# Tuning a nanobody against an LprI family lysozyme inhibitor

A serine, set between a proline and a phenylalanine, offers both its side chain and its backbone at this site, on a loop beside an alanine-rich helical face. It belongs to a lysozyme inhibitor LprI family protein from Pleomorphomonadaceae, possibly represented here by just one domain. The binder was a 125-residue nanobody. Every structure here was predicted, and every outcome was computed from those models rather than measured.

Target: MTVCRRVVFSVLALTMATLSPAAGRAADPSFDCDRPKGEIETLICGDDELAALDVELAKAFAGALARSAANNVQDLRSSQDDWVKARNACRQADDKRGCAIDAYRKRLGEI

Starting nanobody: QVQLVESGGGLVQAGGSLRLSCAASGRTDIIAYMGWFRQAPGKEREFVAAINTSSGSTYYADSVKGRFTISRDNAKNTVYLQMNSLKPEDTAVYYCAALLAPGRNPRNERIYLYWGQGTQVTVSS

Modelled complex:
């Protein structure tokens, strides 16, 4: 006679969560996916989490440029170019996706 | 710190022309692209045009190609949007925006860090 209470909780939770927010577009990364530059950019273009991390990093780097003194802008741009090369070296990893996620998350903590 | 101020909006008859201006001030040395976006009532904001501040390369939405021209005066840190052959569907608030990172997709509004307050363009039939 205690079985009836469990059924009520299951029905309400499932019907209200259907798909309306999830029907939105996949995130586009900050670069042009019609012309990806190599294997890692191709991977990012097909992966919603990586695309979202790429946009987050692009905005964070723009914030770093805005905070920098004018004479540090070139160094910041060079460090970001070096980071992109390190990210793209993930093509050599066994877990390319995990490598790329870790590269984005580490860089977000640094800048 | 980049500030963007739009001007030149107004009311115009269909088929007419307007020229929008966007004056950038502050850290203009770090701007890689200047862009125009627009938002009609009840619609999502959409890309209109952009210019690369280094190369001068231009980008247009298909709906405005051949009618709108983006240009830049480097000495004044000002971009212009010449809008010709205006249609009622061009009615919107037009926003200027700045994208700081080079080598990015200037059509992607999500990576523009600085935005102007907008200027209204109304095209009557």
């Amino acid at each position: 006679m205690t079985v009836c209470r469990r059924v009520v909780f299951s029905v309400l939770a499932l019907t209200m969560a259907t798909l309306s927010p999830a029907a939105g577009r996949a995130a586009d990364p900050s670069f042009d996916c019609d012309r990806p530059k190599g294997e890692i950019e191709t991977l990012i273009c097909g992966d919603d989490e990586l695309a979202a991390l790429d946009v987050e990093l692009a905005k964070a780097f723009a914030g770093a440029l805005a905070r920098s003194a004018a004479n540090n802008v070139q160094d910041l741009r060079s460090s970001q170019d070096d980071w992109v090369k390190a990210r793209n070296a993930c093509r050599q990893a066994d877990d390319k996706r995990g490598c790329a996620i870790d590269a984005y998350r580490k860089r977000l903590g640094e800048i | 710190q980049v500030q963007l101020v739009e001007s030149g909006g107004g009311l115009v008859q269909a088929g007419g022309s307007l020229r929008l201006s966007c004056a950038a001030s502050g850290r203009t040395d770090i701007i890689a692209y200047m862009g125009w976006f627009r938002q009609a009532p009840g619609k999502e904001r959409e890309f209109v045009a952009a210019i690369n501040t280094s190369s001068g390369s231009t980008y247009y939405a298909d709906s405005v190609k051949g009618r709108f021209t983006i240009s830049r005066d480097n000495a004044k840190n000002t971009v212009y949007l010449q809008m010709n052959s205006l249609k009622p569907e061009d009615t919107a608030v037009y926003y200027c925006a700045a994208l700081l990172a080079p080598g990015r997709n200037p059509r992607n509004e999500r990576i523009y860090l600085y935005w102007g307050q907008g200027t209204q363009v109304t095209v009557s039939s």

Numbering runs sequentially along each chain, not by an antibody scheme, and edited residues are always the nanobody's.

In the starting model, CDR3 lay across the target's loop and helix. Its Asn105 formed a backbone-to-backbone hydrogen bond with that serine, target Ser30, and rested against target Phe31 and Asp32. CDR1 met the target around Leu65, Ser68 and Val73.

## 1. Position 27

Arg27 to Tyr ranked far below the starting design. The arginine, in CDR1, had hydrogen-bonded to the backbone of target Ser68, whereas the tyrosine variant could not be placed reliably. A rigid ring may be a poor substitute for arginine's long, flexible hydrogen-bond donor.

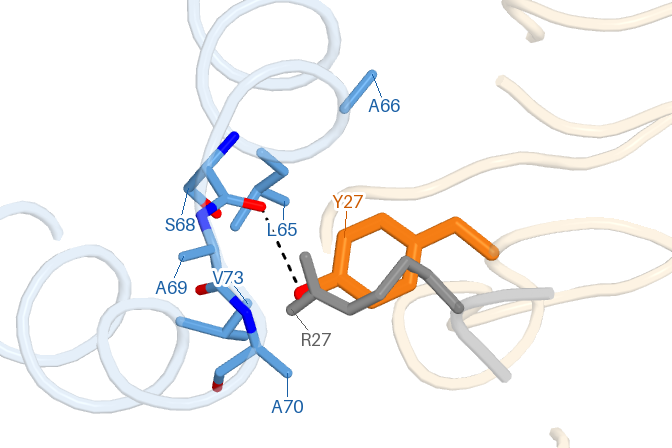
Arg27 to Tyr near target Ser68, with the old side chain gray, the new one orange and target residues blue. Throughout, dashed lines are the polar contacts of just the one model drawn; the text goes by what most predictions agree on, which may be fewer bonds.

## 2. Positions 108 and 110

Asn108 to His with Arg110 to Lys, both in CDR3, was predicted to be harmless but no better, and was not kept. Histidine preserved asparagine's hydrogen bond to the backbone of target Pro29 and added bonds to Asp28. Lysine gave up arginine's contact with target Val55 and only grazed Lys59. A gain and a loss may have cancelled.

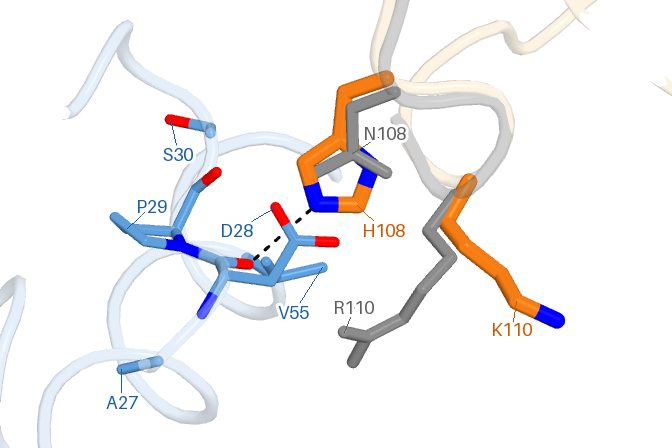
Asn108 to His and Arg110 to Lys, with target Asp28, Pro29 and Val55.

## 3. Position 111

Ile111 to Leu was predicted to impair binding severely. This CDR3 isoleucine had nestled against target Ser30 and Val55, bridging loop and helix, and leucine yielded no dependable complex. Since the two are isomers, shape probably mattered more than hydrophobicity.

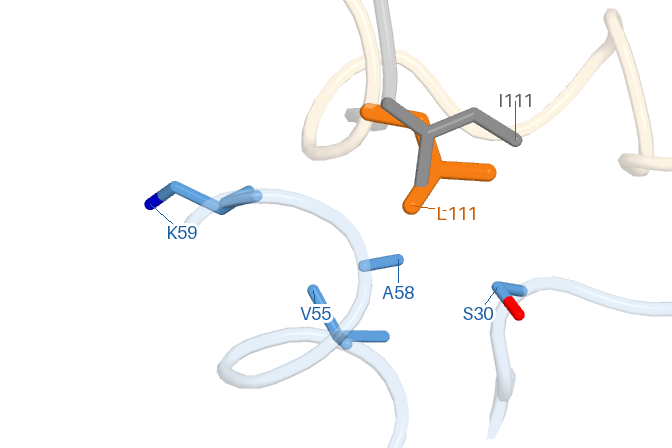
Ile111 to Leu beside target Ser30 and Val55.

## 4. Position 108

Asn108 to Gly scored far below the starting design, with no convincing binding mode. Glycine removes the side chain that had bonded to the backbone of target Pro29, and it could also loosen CDR3.

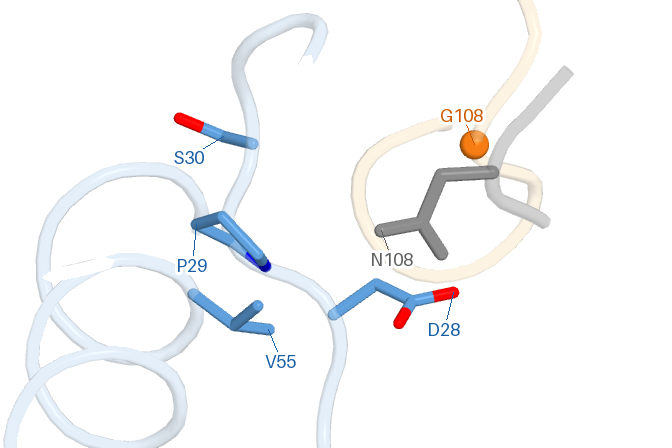
Asn108 to Gly next to target Asp28 and Pro29.

## 5. Positions 27 and 110

Arg27 to Lys together with Arg110 to Tyr gave what was expected to be a much weaker binder. The arginines had engaged target Ser68 and Val55, respectively, but the new complex was too uncertain to interpret. Either edit could have been responsible.

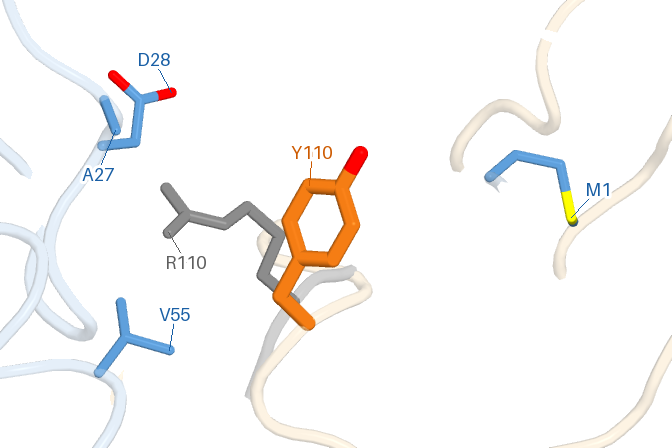
Arg110 to Tyr, shown with target Ala27, Asp28 and Val55.

## 6. Positions 27 and 30

Pairing Arg27 to Glu with Ile30 to Phe ranked much lower, and no trustworthy arrangement emerged. Glutamate cannot donate arginine's hydrogen bond to target Ser68. Phenylalanine might also crowd target Leu65, Ala66 and Val73, where the CDR1 isoleucine had sat, but the effects cannot be separated.

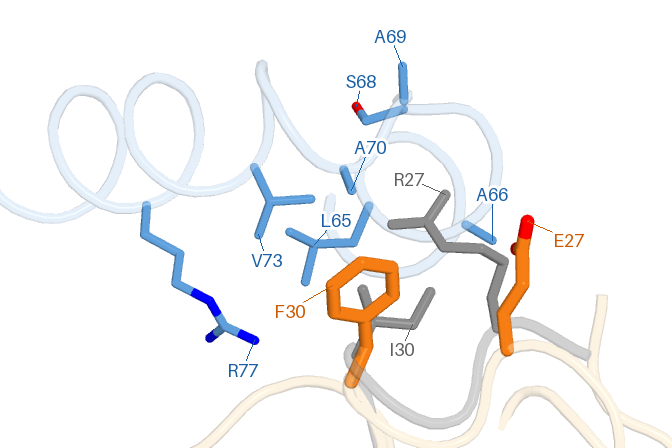
Arg27 to Glu and Ile30 to Phe near target Leu65, Ala66, Ser68 and Val73.

## 7. Position 101

Ala101 to Val was predicted to improve binding and became the best design so far. The CDR3 alanine had made no consistent contact, while valine reached target Phe61 and Ala62. Its extra methyl groups plausibly filled unused space over this nonpolar patch.

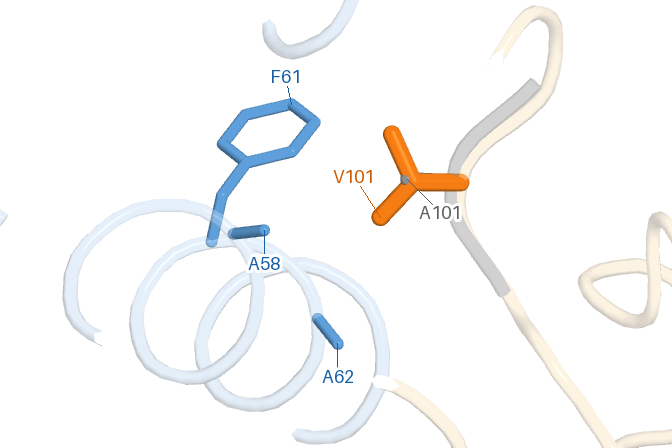
Ala101 to Val facing target Phe61 and Ala62.

## 8. Position 113

Leu113 to Glu, in CDR3, ranked level with the best design so far and was set aside. Glutamate lay against target Ala62 as leucine had, although the nanobody's Ile111 lost touch with target Val55. The position apparently tolerated a charge.

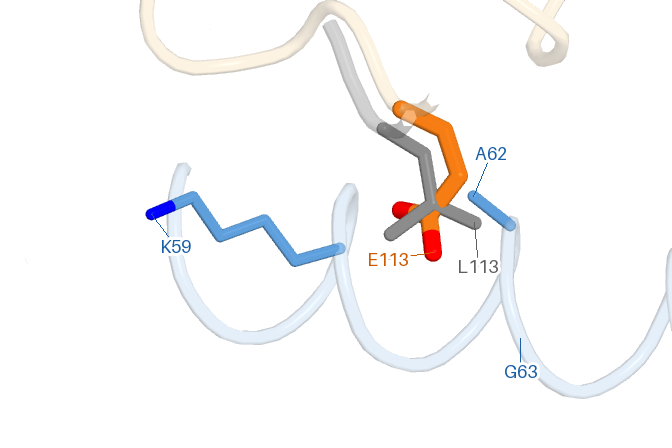
Leu113 to Glu near target Lys59, Ala62 and Gly63.

## 9. Position 108

Asn108 to Ser was predicted to be very harmful. Serine merely brushed target Pro29, without asparagine's hydrogen bond. Taken with the glycine and histidine variants, this suggested that a donor here must be long enough to reach the target's backbone.

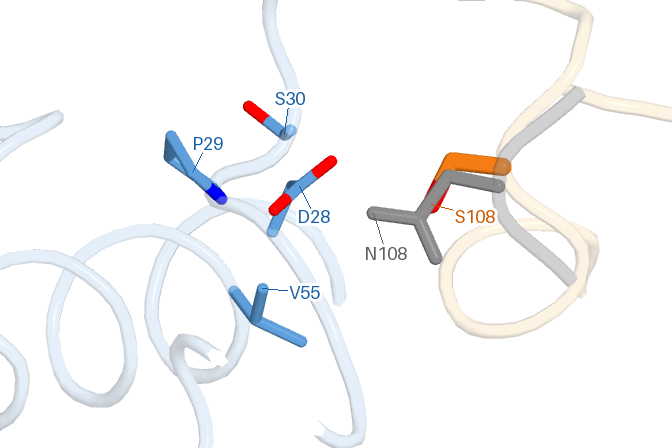
Asn108 to Ser beside target Asp28, Pro29 and Ser30.

## 10. Position 111

Ile111 to Tyr scored far below the best design so far, and the model did not settle on a credible complex. The space isoleucine had occupied by target Ser30 and Val55 seemed no better suited to a large ring than to leucine.

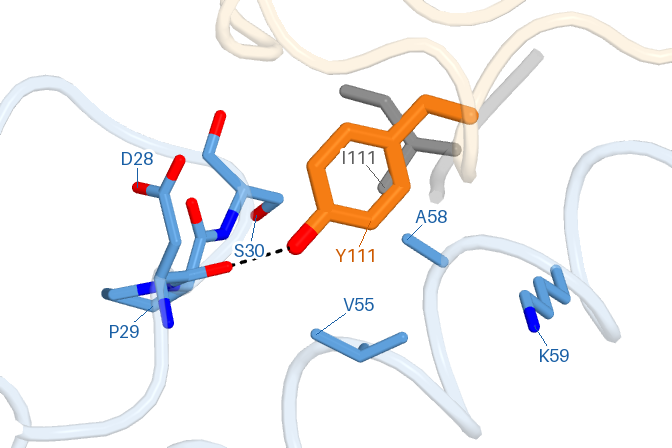
Ile111 to Tyr among target Pro29, Ser30, Val55 and Ala58.

## 11. Position 30

Ile30 to Ala ranked lower. Isoleucine had covered target Ala66 and Val73, whereas alanine only skimmed Arg77. The nanobody's Leu100 picked up contact with target Ala66, but this apparently did not make up for the missing bulk.

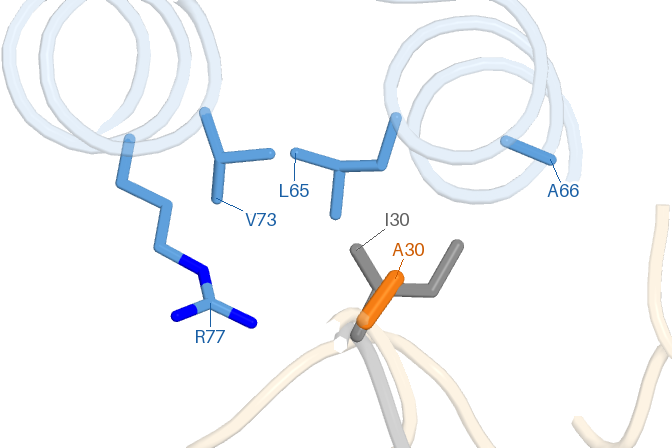
Ile30 to Ala with target Ala66, Val73 and Arg77.

## 12. Positions 101 and 102

Val101 to Ala with Pro102 to Val was expected to give a weaker binder. Alanine lost valine's snug fit against target Phe61 and Ala62, and the new valine at 102 hardly met target Arg77, where proline had rested. The reversal at 101 might explain the drop alone, so proline's contribution remained uncertain.

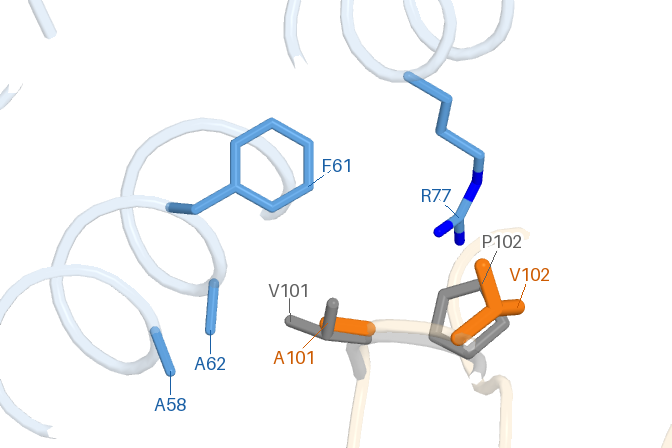
Val101 to Ala and Pro102 to Val near target Phe61, Ala62 and Arg77.

## 13. Position 100

Leu100 to Asp, in CDR3, was predicted to impair binding greatly. The contacts do not account for this: aspartate kept leucine's contact with target Ala62 and its backbone hydrogen bond to Arg77, and the nanobody's Arg27 gained a bond to the backbone of target Ala66. One possible cost was stripping water from a carboxylate against a nonpolar surface.

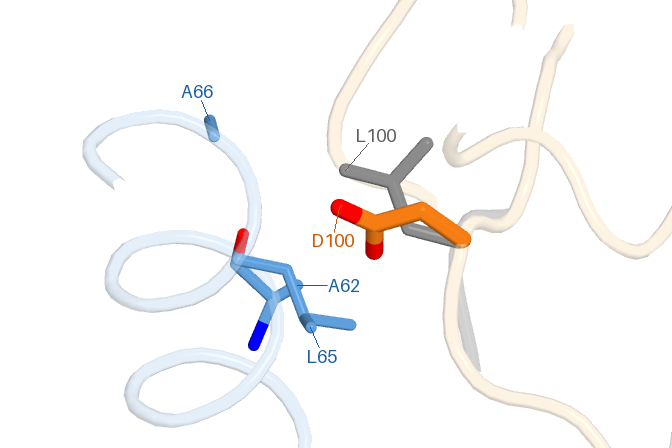
Leu100 to Asp over target Ala62, Leu65 and Ala66.

## 14. Position 113

Leu113 to Asn ranked higher and was carried forward alongside Val101. Asparagine made only glancing contact with target Ala62, less than leucine had, while the backbone of the nanobody's Arg110 gained a hydrogen bond to target Lys59. The benefit may therefore have come indirectly, from a small adjustment of CDR3.

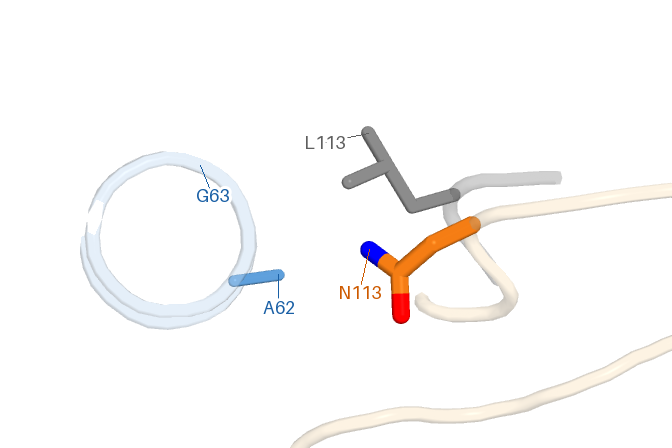
Leu113 to Asn beside target Ala62 and Gly63.

## 15. Position 111

With Ile111 to Val, the design scored far below the best design so far. Valine still met target Ser30 but no longer reached Val55. That loss alone may not explain the drop, since design 8 tolerated it, but the failures of leucine, tyrosine and valine all pointed to a need for isoleucine's particular shape.

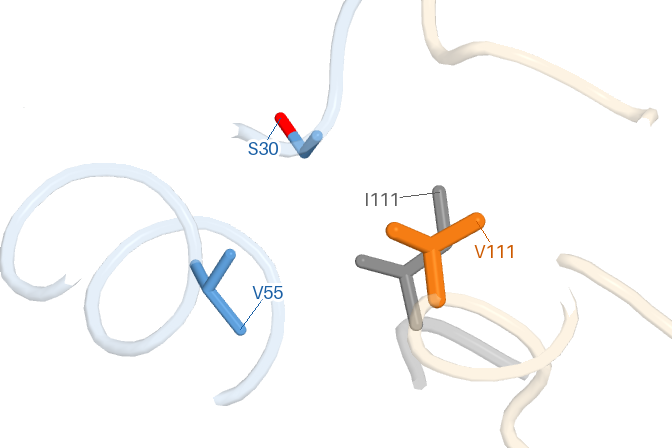
Ile111 to Val with target Ser30 and Val55.

## 16. Positions 104 and 113

Arg104 to Thr with Asn113 to Tyr was predicted to be helpful, and both joined Val101 in the best design so far. Threonine, in CDR3, kept arginine's contact with target Ser30. Tyrosine spread across target Ala62, Gly63 and Ala66, whose small size leaves room for a ring that asparagine could not supply. The nanobody's Asn108 also gained a bond to the backbone of target Asp28, while its Arg110 lost the one to target Lys59. Neither edit was tested alone, so the credit belongs to the pair.

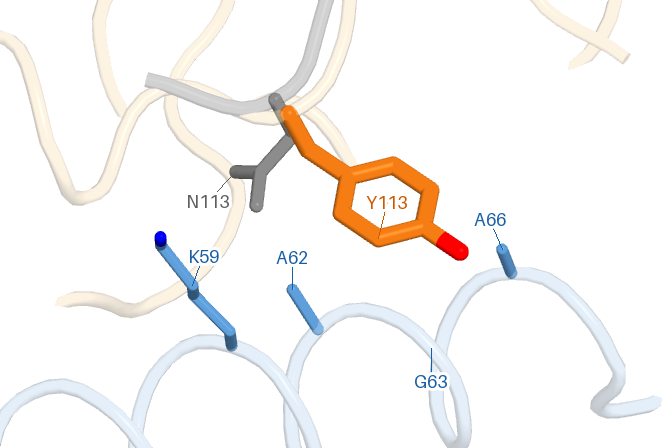
Asn113 to Tyr along target Ala62, Gly63 and Ala66.

## 17. Positions 100 and 114

Leu100 to Trp plus Tyr114 to Pro ranked far lower, leaving no reliable docking to inspect. Leucine had sat against target Ala62, and tyrosine, at the end of CDR3, had just skirted target Ala66. Tryptophan may have been too bulky, or proline may have distorted the base of the loop.

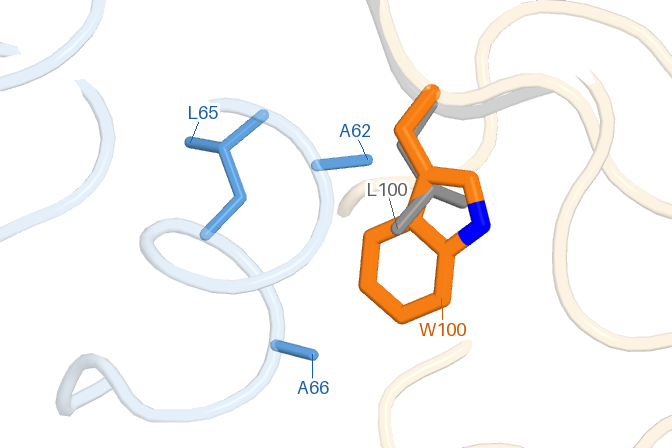
Leu100 to Trp near target Ala62, Leu65 and Ala66.

## 18. Position 30

Ile30 to Arg was predicted to be neutral and was not adopted. Arginine kept the backbone hydrogen bond to target Arg77 and traded contact with Ala66 for contact with Val73 and bonds to the backbone of Leu65 and Ser68. The nanobody's Arg27 and Leu100 gained contacts too, yet without net benefit. Unlike alanine, arginine probably had enough reach to stand in for isoleucine.

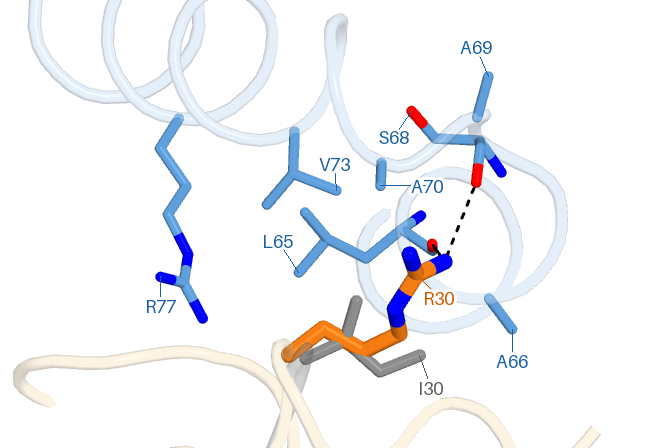
Ile30 to Arg among target Leu65, Ser68, Val73 and Arg77.

## 19. Position 100

Leu100 to Ile scored below the best design so far. Isoleucine touched target Leu65 as well as Ala62, but lost the backbone hydrogen bond to Arg77. The nanobody's Ile30 also left target Ala66, and its Asn108 let go of target Asp28. Branching closer to the backbone may have nudged the loops out of place.

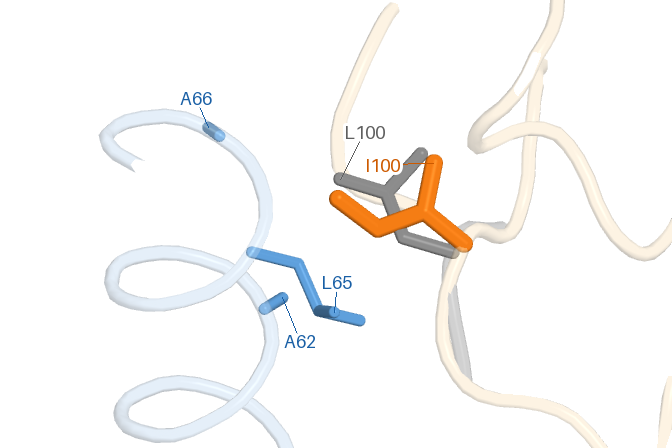
Leu100 to Ile against target Ala62 and Leu65.

## What this target wants

Design 16 was the best overall, ranking far above the start with a confidently predicted interface. It differed from the start by Ala101 to Val, Arg104 to Thr and Leu113 to Tyr.

Final nanobody: QVQLVESGGGLVQAGGSLRLSCAASGRTDIIAYMGWFRQAPGKEREFVAAINTSSGSTYYADSVKGRFTISRDNAKNTVYLQMNSLKPEDTAVYYCAALLVPGTNPRNERIYYYWGQGTQVTVSS

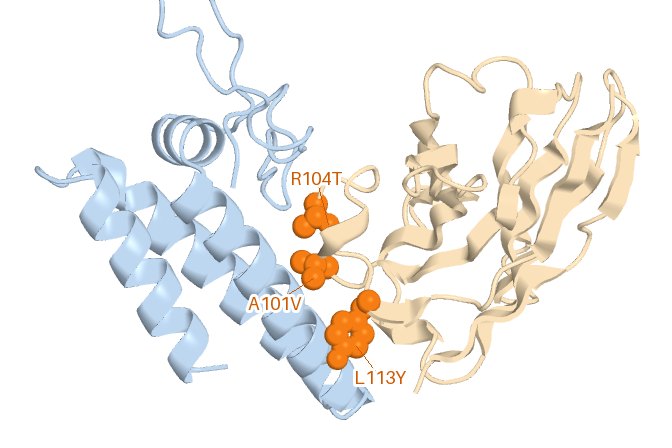
The final complex, with the target pale blue, the nanobody pale orange and side chains that differ from the start as orange spheres.

Along the target's loop, the predictions favor isoleucine at binder position 111, between target Ser30 and Val55, and a donor at 108 long enough to reach the backbone of target Pro29. The nanobody's Asn105 retained its backbone pairing with target Ser30, though it was never edited.

On the helical face, they favor leucine at binder position 100 and valine at 101, over target Ala62 and Phe61. Position 113 was more forgiving, with tyrosine ranking highest in combination with Thr104. In CDR1, they favor keeping Arg27 for the backbone of target Ser68, and a substantial side chain, isoleucine or arginine, at 30.

The predictions argue against shortening binder residues 30 or 108, putting aspartate at 100, or assuming that similar side chains are interchangeable at 100 and 111. On this surface, even swapping leucine and isoleucine was predicted to weaken binding.